Engineer: The target is ubiquitin-related modifier 1 homolog from Mesangiospermae: MQLTLEFGGGLELLCDSVKSHNINVDPQDGEEQLTMKNLLSWVRTNVIKERPEMFMKGDSVRPGVLVLVNDTDWELSGQLETVLEEKDNVVFISTLHGG

The starting antibody Fv is: VH: QITLKESGPTLVKPTQTLTLTCTFSGFSLATEDPIISWIRQPPGKALEWLASIFEKDIKIYNPSLKSRLTVTKDTSKNQVVLTMTNMDPVDTATYYCARTDFGGMAYWGQGTLVTVSS VL: DIQMTQSPSSLSTSVGDRVTITCRASQDIDFLLAWYQQKPGKAPKLLIYDATSLASGVASRFSGSGSGTDFTFTISSLQPEDVATYFCQQVYSLPLTFGQGTKLEIK

A model of the two together, with the target as the first chain:
Amino acid sequence: MQLTLEFGGGLELLCDSVKSHNINVDPQDGEEQLTMKNLLSWVRTNVIKERPEMFMKGDSVRPGVLVLVNDTDWELSGQLETVLEEKDNVVFISTLHGG
Amino acid sequence: QITLKESGPTLVKPTQTLTLTCTFSGFSLATEDPIISWIRQPPGKALEWLASIFEKDIKIYNPSLKSRLTVTKDTSKNQVVLTMTNMDPVDTATYYCARTDFGGMAYWGQGTLVTVSS
Amino acid sequence: DIQMTQSPSSLSTSVGDRVTITCRASQDIDFLLAWYQQKPGKAPKLLIYDATSLASGVASRFSGSGSGTDFTFTISSLQPEDVATYFCQQVYSLPLTFGQGTKLEIK
Repeated sequence: MQLTLEFGGGLELLCDSVKSHNINVDPQDGEEQLTMKNLLSWVRTNVIKERPEMFMKGDSVRPGVLVLVNDTDWELSGQLETVLEEKDNVVFISTLHGG
Repeated sequence: QITLKESGPTLVKPTQTLTLTCTFSGFSLATEDPIISWIRQPPGKALEWLASIFEKDIKIYNPSLKSRLTVTKDTSKNQVVLTMTNMDPVDTATYYCARTDFGGMAYWGQGTLVTVSS
Repeated sequence: DIQMTQSPSSLSTSVGDRVTITCRASQDIDFLLAWYQQKPGKAPKLLIYDATSLASGVASRFSGSGSGTDFTFTISSLQPEDVATYFCQQVYSLPLTFGQGTKLEIK
């Protein structure tokens, strides 16, 4: 599944100052769908290069990190249970670390 | 040198709409897109966060005031504007705009006192 | 919402004394706490971010410590220019919330 990730509010510093990433992530074996929980686990392992505590707490983003899926707040689509689709645009913006 | 300055009326009547403008110097909203917040402080009381505007024109408001607040960005004028409807004497406060850097509000305007009375 | 409770509400002490102000969060905020100084008629000035990091241009006599729910702000040797009100602020989640402040005076 092809997705675009965007980082803002200073989070791009955790991944070599690259704001936009074109990624390919598949659902786990035995699952039909890719969820935001699966995506976050993959992003932590494959995209975040340093200081992961500034991005995640436990299995989710820190409360000060906004998550948008196609410009819509993930709270409206189920947060960690949000189902991702081909070519979705996922945005992570820190509300607590400006420029 | 980064500076922020609040401008707008200092006296507002009950039920009127308050419009405050924050003007920036030393950086451009068009090229940097920092987190800008509005905060108020009633005389002798604690600071209260009102709203923030983020990258991608995302706006988040204090839930207790959300129905009364609007924040807009004007990159051509290097400004952020706060609108607050249905003003009441309890809204009398000094209003600040601030820019967030490094986990804190590192740059503040000098503030503008807004008095709400008949 | 996360409530920030400061102690003491006011403090009067002598130049050269060590000053300690505490701040307690109503829930775990990790290290995401800022300290501000506010002098009468002025905007707040950021002193400490991330609980322990000095903001640029801030004197080394100011320090912060703590994590989780309990935080401490310290002035190692009080100076006359340090007369002000001091606030903590959590930056862990929205809505952002501030302590009610501690008014510091010199005897």

Analyst: All structures and outcomes here are computed predictions, with nothing measured in a lab.

Engineer: Numbering each chain sequentially, with H: and L: for the antibody and no prefix for the target, take H:p.Glu55Gln/H:p.Lys56Val. What do the original residues do, and what follows?

Analyst: In CDR-H2, H:Glu55 forms a salt bridge with Lys19, lies against Gly8 and hydrogen-bonds to the Gly9 backbone. H:Lys56 pairs with Glu6 and touches Val91. The mutant is predicted to weaken binding and has no reliable pose. Losing both charge pairs is a plausible cause.

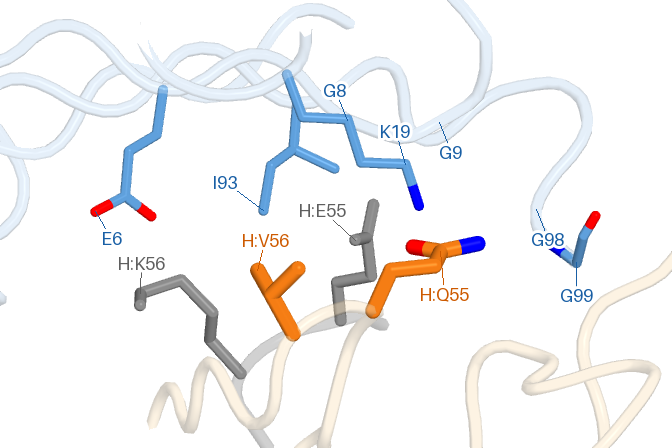
H:p.Glu55Gln/H:p.Lys56Val near Glu6, Gly9 and Lys19, with old side chains gray, new ones orange and target residues blue. Dashes in these pictures mark polar contacts in a single prediction; the text follows the consensus of the predictions, so the two can differ.

Engineer: What about H:p.Lys56Val/L:p.Phe31Gly?

Analyst: Besides the Glu6 partner, this changes L:Phe31 in CDR-L1, which rests on Met54. A weaker binder is expected. Its placement is uncertain, and either the missing charge or the missing ring could be responsible.

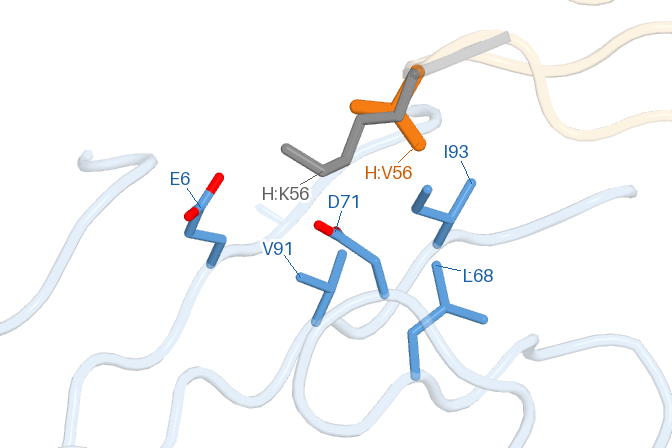
H:p.Lys56Val laid onto the parent's pose, near Glu6, Val91 and Ile93.

Engineer: And H:p.Lys56Ile/L:p.Leu94Asn?

Analyst: The same lysine changes alongside L:Leu94 in CDR-L3, which grazes Thr95. The predicted effect is negative, again without a dependable pose. All three mutants remove H:Lys56, suggesting its salt bridge matters, though none isolates it.

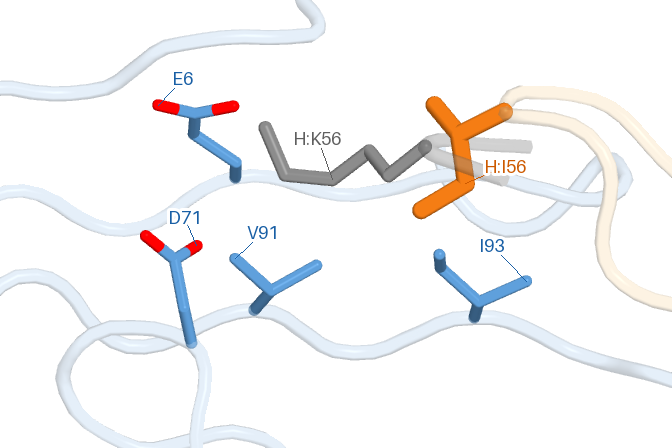
H:p.Lys56Ile near Glu6, Val91 and Ile93.

Engineer: H:Phe54 in CDR-H2 sits against Leu66 and Thr95. What does H:p.Phe54Ile do?

Analyst: It is predicted to strengthen binding, and this mutant becomes the parent. Isoleucine keeps Thr95, H:Glu55 and H:Lys56 reach Ile93, and H:Ile60 shifts from Leu66 to Thr95. H:Ile58 loses Leu68, and L:Tyr92 its hydrogen bond to Lys57. The smaller side chain may let the loop settle more comfortably.

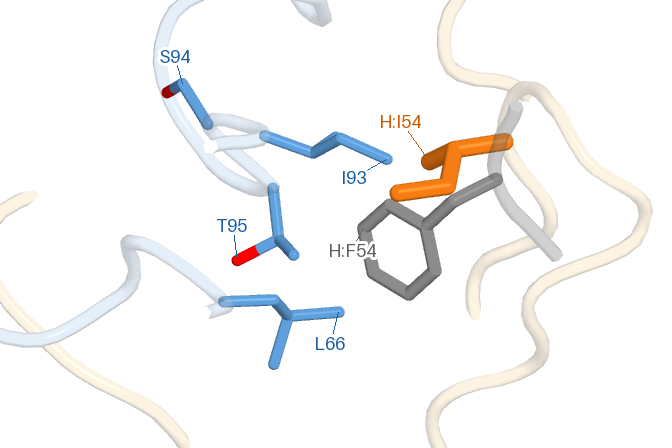
H:p.Phe54Ile near Leu66, Ile93 and Thr95.

Engineer: In CDR-H3, H:Phe102 touches Gly99 and shares a backbone hydrogen bond with His97. How does H:p.Phe102His fare?

Analyst: Predicted binding is about unchanged, so the parent stays. Histidine keeps that bond and adds one to the Gly99 backbone, perhaps an even trade for the lost packing.

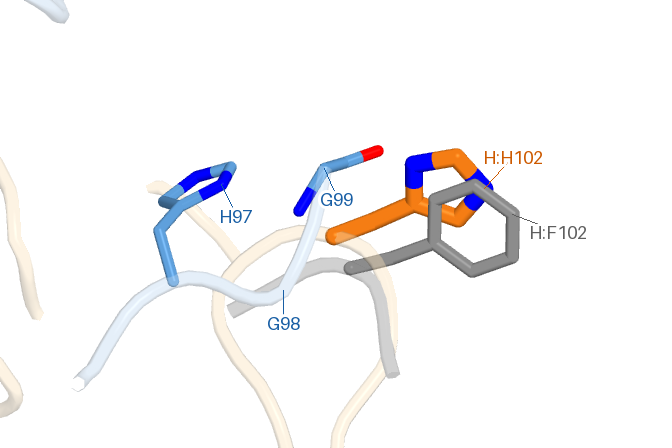
H:p.Phe102His beside His97, Gly98 and Gly99.

Engineer: Consider L:p.Ser93Asp/L:p.Leu94Gly in CDR-L3.

Analyst: L:Ser93 brushes Pro63 and Leu96, and L:Leu94 now packs against Leu96. The predicted effect is neutral, and neither is kept. Aspartate meets Pro63, glycine hardly reaches Leu96, and H:Phe102 loses its His97 bond. The gain and losses may cancel.

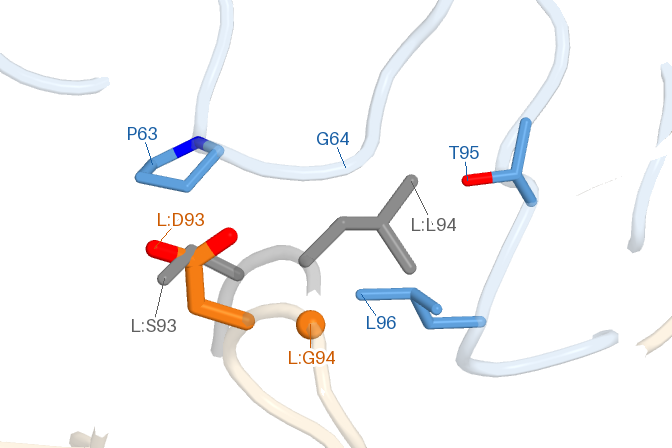
L:p.Ser93Asp/L:p.Leu94Gly near Pro63 and Leu96.

Engineer: What happens with H:p.Ile60Asn/H:p.Gly103Leu?

Analyst: H:Ile60 rests on Thr95, while H:Gly103 in CDR-H3 bonds backbone to backbone with His97. The pair is predicted to weaken binding. Asparagine only skims Thr95, and leucine skims Arg51. H:Phe102 finds Leu11 and Leu14, but His97 loses its bonds to that loop and to L:Asp50. Bulk in place of glycine may disturb the grip on the target's tail.

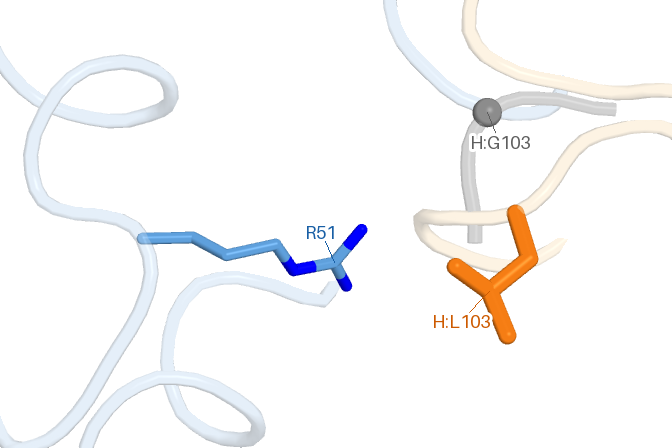
H:p.Gly103Leu near Arg51, with the parent laid onto the new pose.

Engineer: And L:p.Asp50Ser/L:p.Leu94Met?

Analyst: L:Asp50 in CDR-L2 forms a salt bridge with Arg51 and a hydrogen bond with His97, while L:Leu94 contacts Leu96. This is expected to be a weaker binder. Methionine retains Leu96, but serine has no lasting partner and L:Leu32 leaves Arg62. The missing aspartate seems the likelier cause.

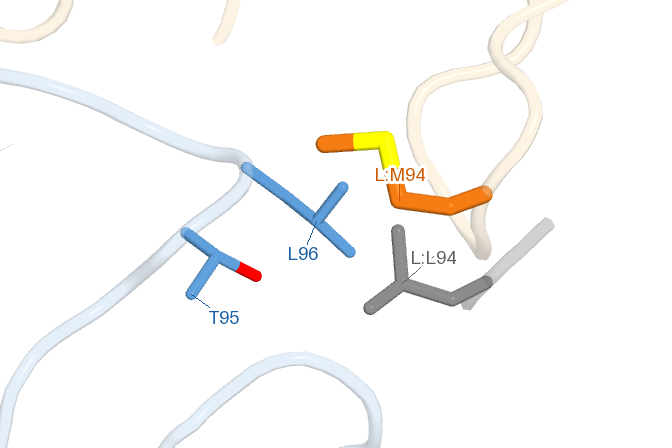
L:p.Leu94Met beside Thr95 and Leu96.

Engineer: How about H:p.Phe102Asn/L:p.Tyr92Lys?

Analyst: H:Phe102 holds His97 and Gly99, and L:Tyr92 in CDR-L3 lies against Arg62 and Pro63. The predicted effect is negative. Asparagine merely brushes the tail. Lysine keeps Pro63 but sits close to Lys57, so charge repulsion may contribute.

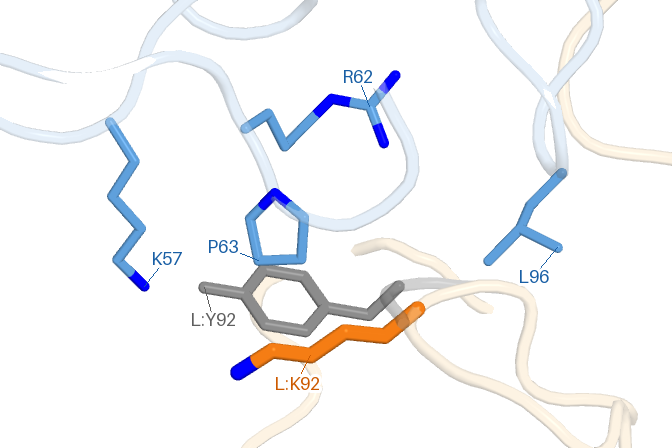
L:p.Tyr92Lys near Lys57, Arg62 and Pro63.

Engineer: H:Glu55 now contacts Gly8, Gly9, Lys19 and Ile93. What does H:p.Glu55Leu do alone?

Analyst: It is predicted to weaken binding greatly, leaving no trustworthy pose. Leucine can neither pair with Lys19 nor accept a side-chain hydrogen bond from Gly9, so the carboxylate is probably an anchor.

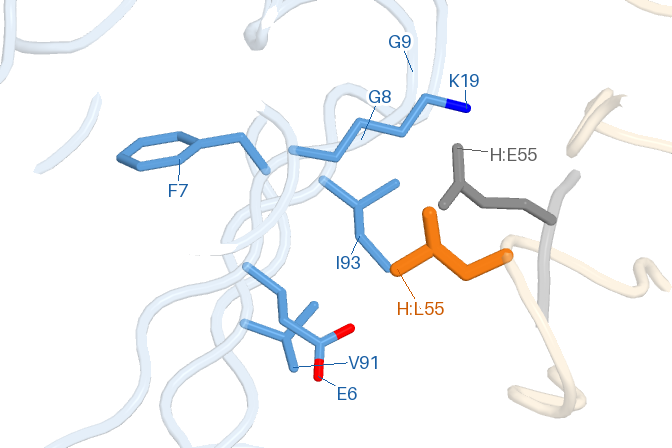
H:p.Glu55Leu near Gly8, Gly9 and Lys19.

Engineer: H:Gly104 in CDR-H3 lightly touches His97. What about H:p.Gly104Ile?

Analyst: A weaker binder is expected. Isoleucine finds no stable contact, and the H:Phe102 backbone bond slips from His97 to Gly98. H:Ile54 loses Thr95, while Lys57 trades a salt bridge with L:Asp30 for a hydrogen bond with L:Tyr92. Glycine may be preserving the loop's shape.

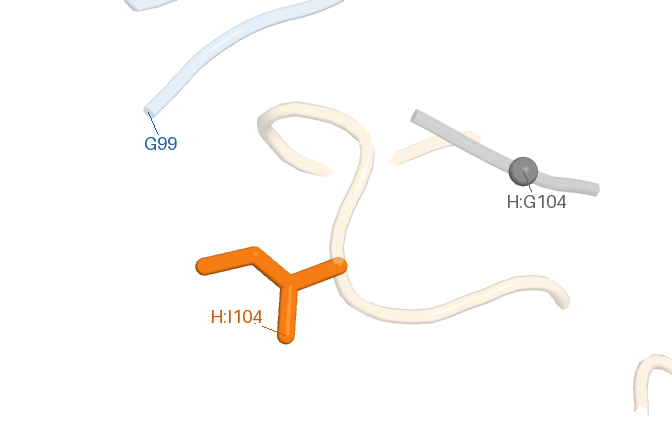
H:p.Gly104Ile near Gly99, with the parent laid onto the new pose.

Engineer: Take H:p.Asp101Pro/L:p.Phe31Leu.

Analyst: H:Asp101 in CDR-H3 grazes His97, and L:Phe31 covers Glu53 and Met54 on a helix. Binding is predicted to weaken. Proline skims Gly98 and Gly99, leucine loses the helix, and L:Asp50 loses its His97 bond, despite new contacts from H:Phe102 and L:Tyr92. Shorter reach or a stiffer loop could explain it.

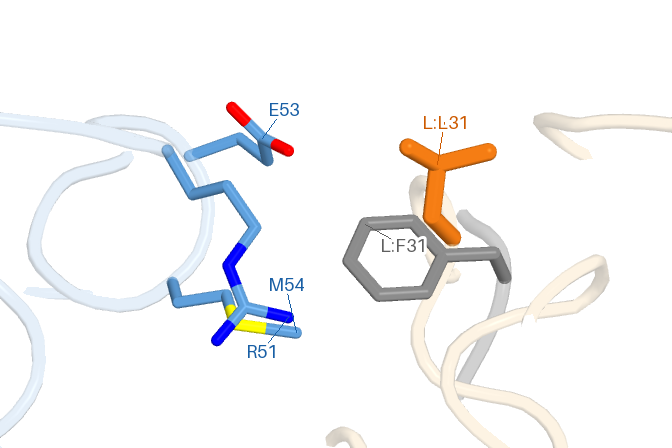
L:p.Phe31Leu near Glu53 and Met54.

Engineer: What of H:p.Phe102Gln/L:p.Tyr92Arg, replacing the rings that touch Gly99 and the Arg62–Pro63 stretch?

Analyst: The predicted effect is strongly negative, and the pose is too uncertain to read. A positive charge near Lys57 and Arg62 is again suspect, but both rings disappear together.

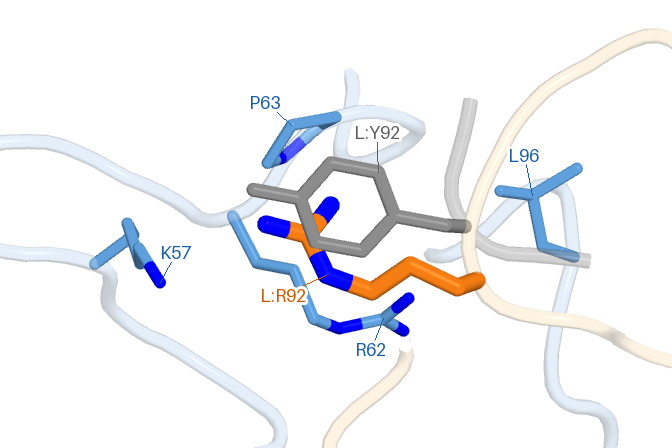
L:p.Tyr92Arg near Lys57, Arg62 and Pro63.

Engineer: And H:p.Thr100His/L:p.Leu96Thr?

Analyst: H:Thr100 in CDR-H3 brushes Leu96, His97 and Gly98, while L:Leu96 in CDR-L3 meets the target's Leu96. The mutant is expected to be a stronger binder and becomes the parent. Both new residues pack against target Leu96, and histidine hydrogen-bonds to its backbone. That may outweigh contacts lost by H:Ile54, H:Lys56 and H:Phe102 with Thr95, Ile93 and His97 respectively, though neither replacement is tested alone.

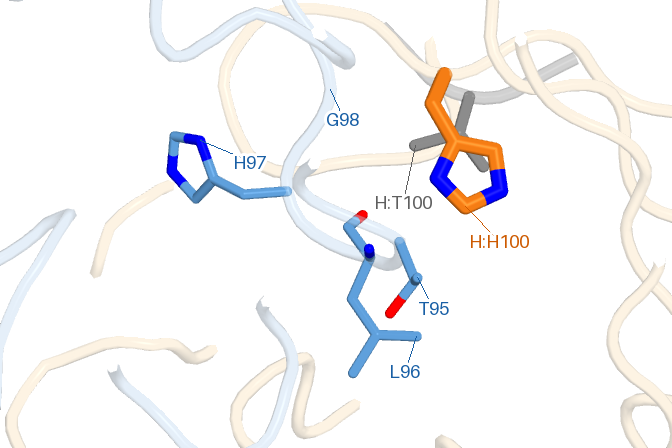
H:p.Thr100His beside Thr95, Leu96 and His97.

Engineer: How does H:p.Ile60Leu/H:p.Phe102His compare?

Analyst: In this parent, H:Ile60 contacts Thr95 and H:Phe102 only skims His97 through Gly99. The pair is predicted to strengthen binding and is carried forward. Both positions keep the same contacts, while H:Ile35 in CDR-H1 gains Leu96. These contacts explain little, and the earlier neutral histidine result comes from a different parent, so credit stays unassigned.

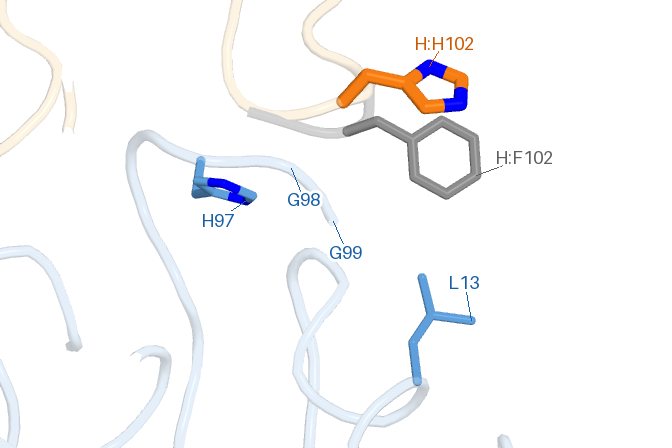
H:p.Phe102His near Leu13, His97 and Gly99.

Engineer: What about H:p.Glu55Ser/H:p.Gly104Tyr?

Analyst: H:Glu55 still holds Gly8, Gly9 and Lys19, and H:Gly104 grazes His97. A much weaker binder is expected, with no reliable placement. Both the lost charge and the added bulk may hurt, consistent with the single replacements at these positions.

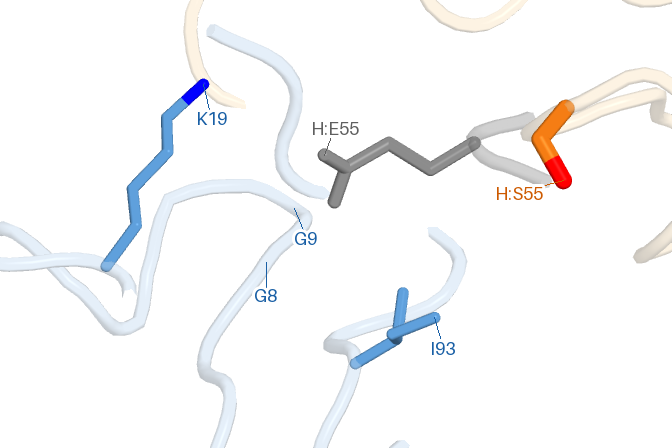
H:p.Glu55Ser near Gly8, Gly9 and Lys19.

Engineer: L:Val91 in CDR-L3 lightly touches target Leu96. What does L:p.Val91Tyr do?

Analyst: The predicted effect is negative, so the parent stays. Tyrosine packs against Leu96 and His97, but L:Asp28 loses its salt bridge with Lys57. The larger ring may gain local contact by displacing the light chain.

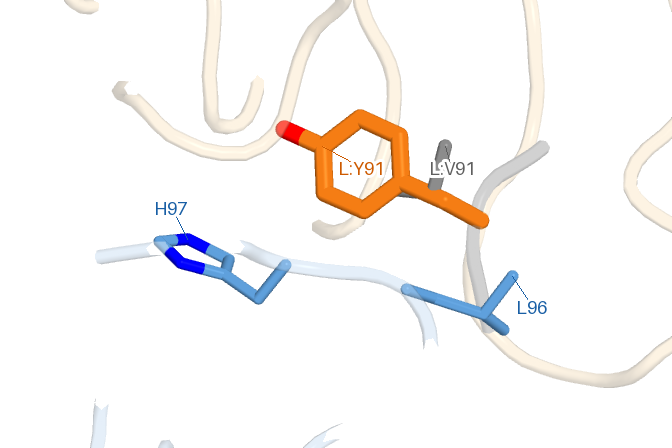
L:p.Val91Tyr beside Leu96 and His97.

Engineer: Which design ranks highest overall?

Analyst: The one carrying H:p.Phe54Ile/H:p.Ile60Leu/H:p.Thr100His/H:p.Phe102His/L:p.Leu96Thr. It has a confidently modelled interface and is predicted to bind far more strongly than the start: VH: QITLKESGPTLVKPTQTLTLTCTFSGFSLATEDPIISWIRQPPGKALEWLASIIEKDIKLYNPSLKSRLTVTKDTSKNQVVLTMTNMDPVDTATYYCARHDHGGMAYWGQGTLVTVSS VL: DIQMTQSPSSLSTSVGDRVTITCRASQDIDFLLAWYQQKPGKAPKLLIYDATSLASGVASRFSGSGSGTDFTFTISSLQPEDVATYFCQQVYSLPTTFGQGTKLEIK

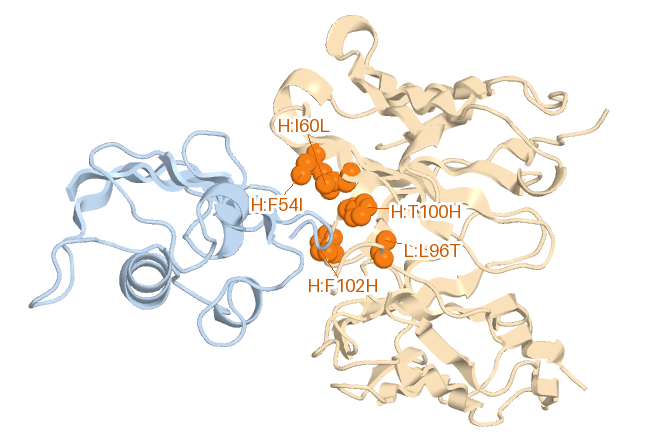
The final complex, with the target pale blue, the binder pale orange and side chains that differ from the start as orange spheres.

Engineer: So what does this target want from a binder?

Analyst: The predictions favor matched charges, most clearly H:Glu55 against Lys19 and the Gly9 backbone. Paired replacements also support H:Lys56 against Glu6 and L:Asp50 against Arg51 and His97. In the final model, L:Asp28 and L:Asp30 meet the basic patch of Lys57 and Arg62.

Around Thr95 and Leu96, they favor aliphatic side chains such as H:Ile35, H:Leu60 and L:Leu94, with H:His100 bonding to the target's backbone alongside L:Thr96. Rings appear to suit L:Phe31 on the helix and L:Tyr92 at Pro63, whereas the smaller H:Ile54 and L:Val91 outrank the aromatics tried there. They argue against neutralizing the charge pairs, putting a positive charge in place of L:Tyr92, or adding bulk at H:Gly103 and H:Gly104, where CDR-H3 runs along the target's tail.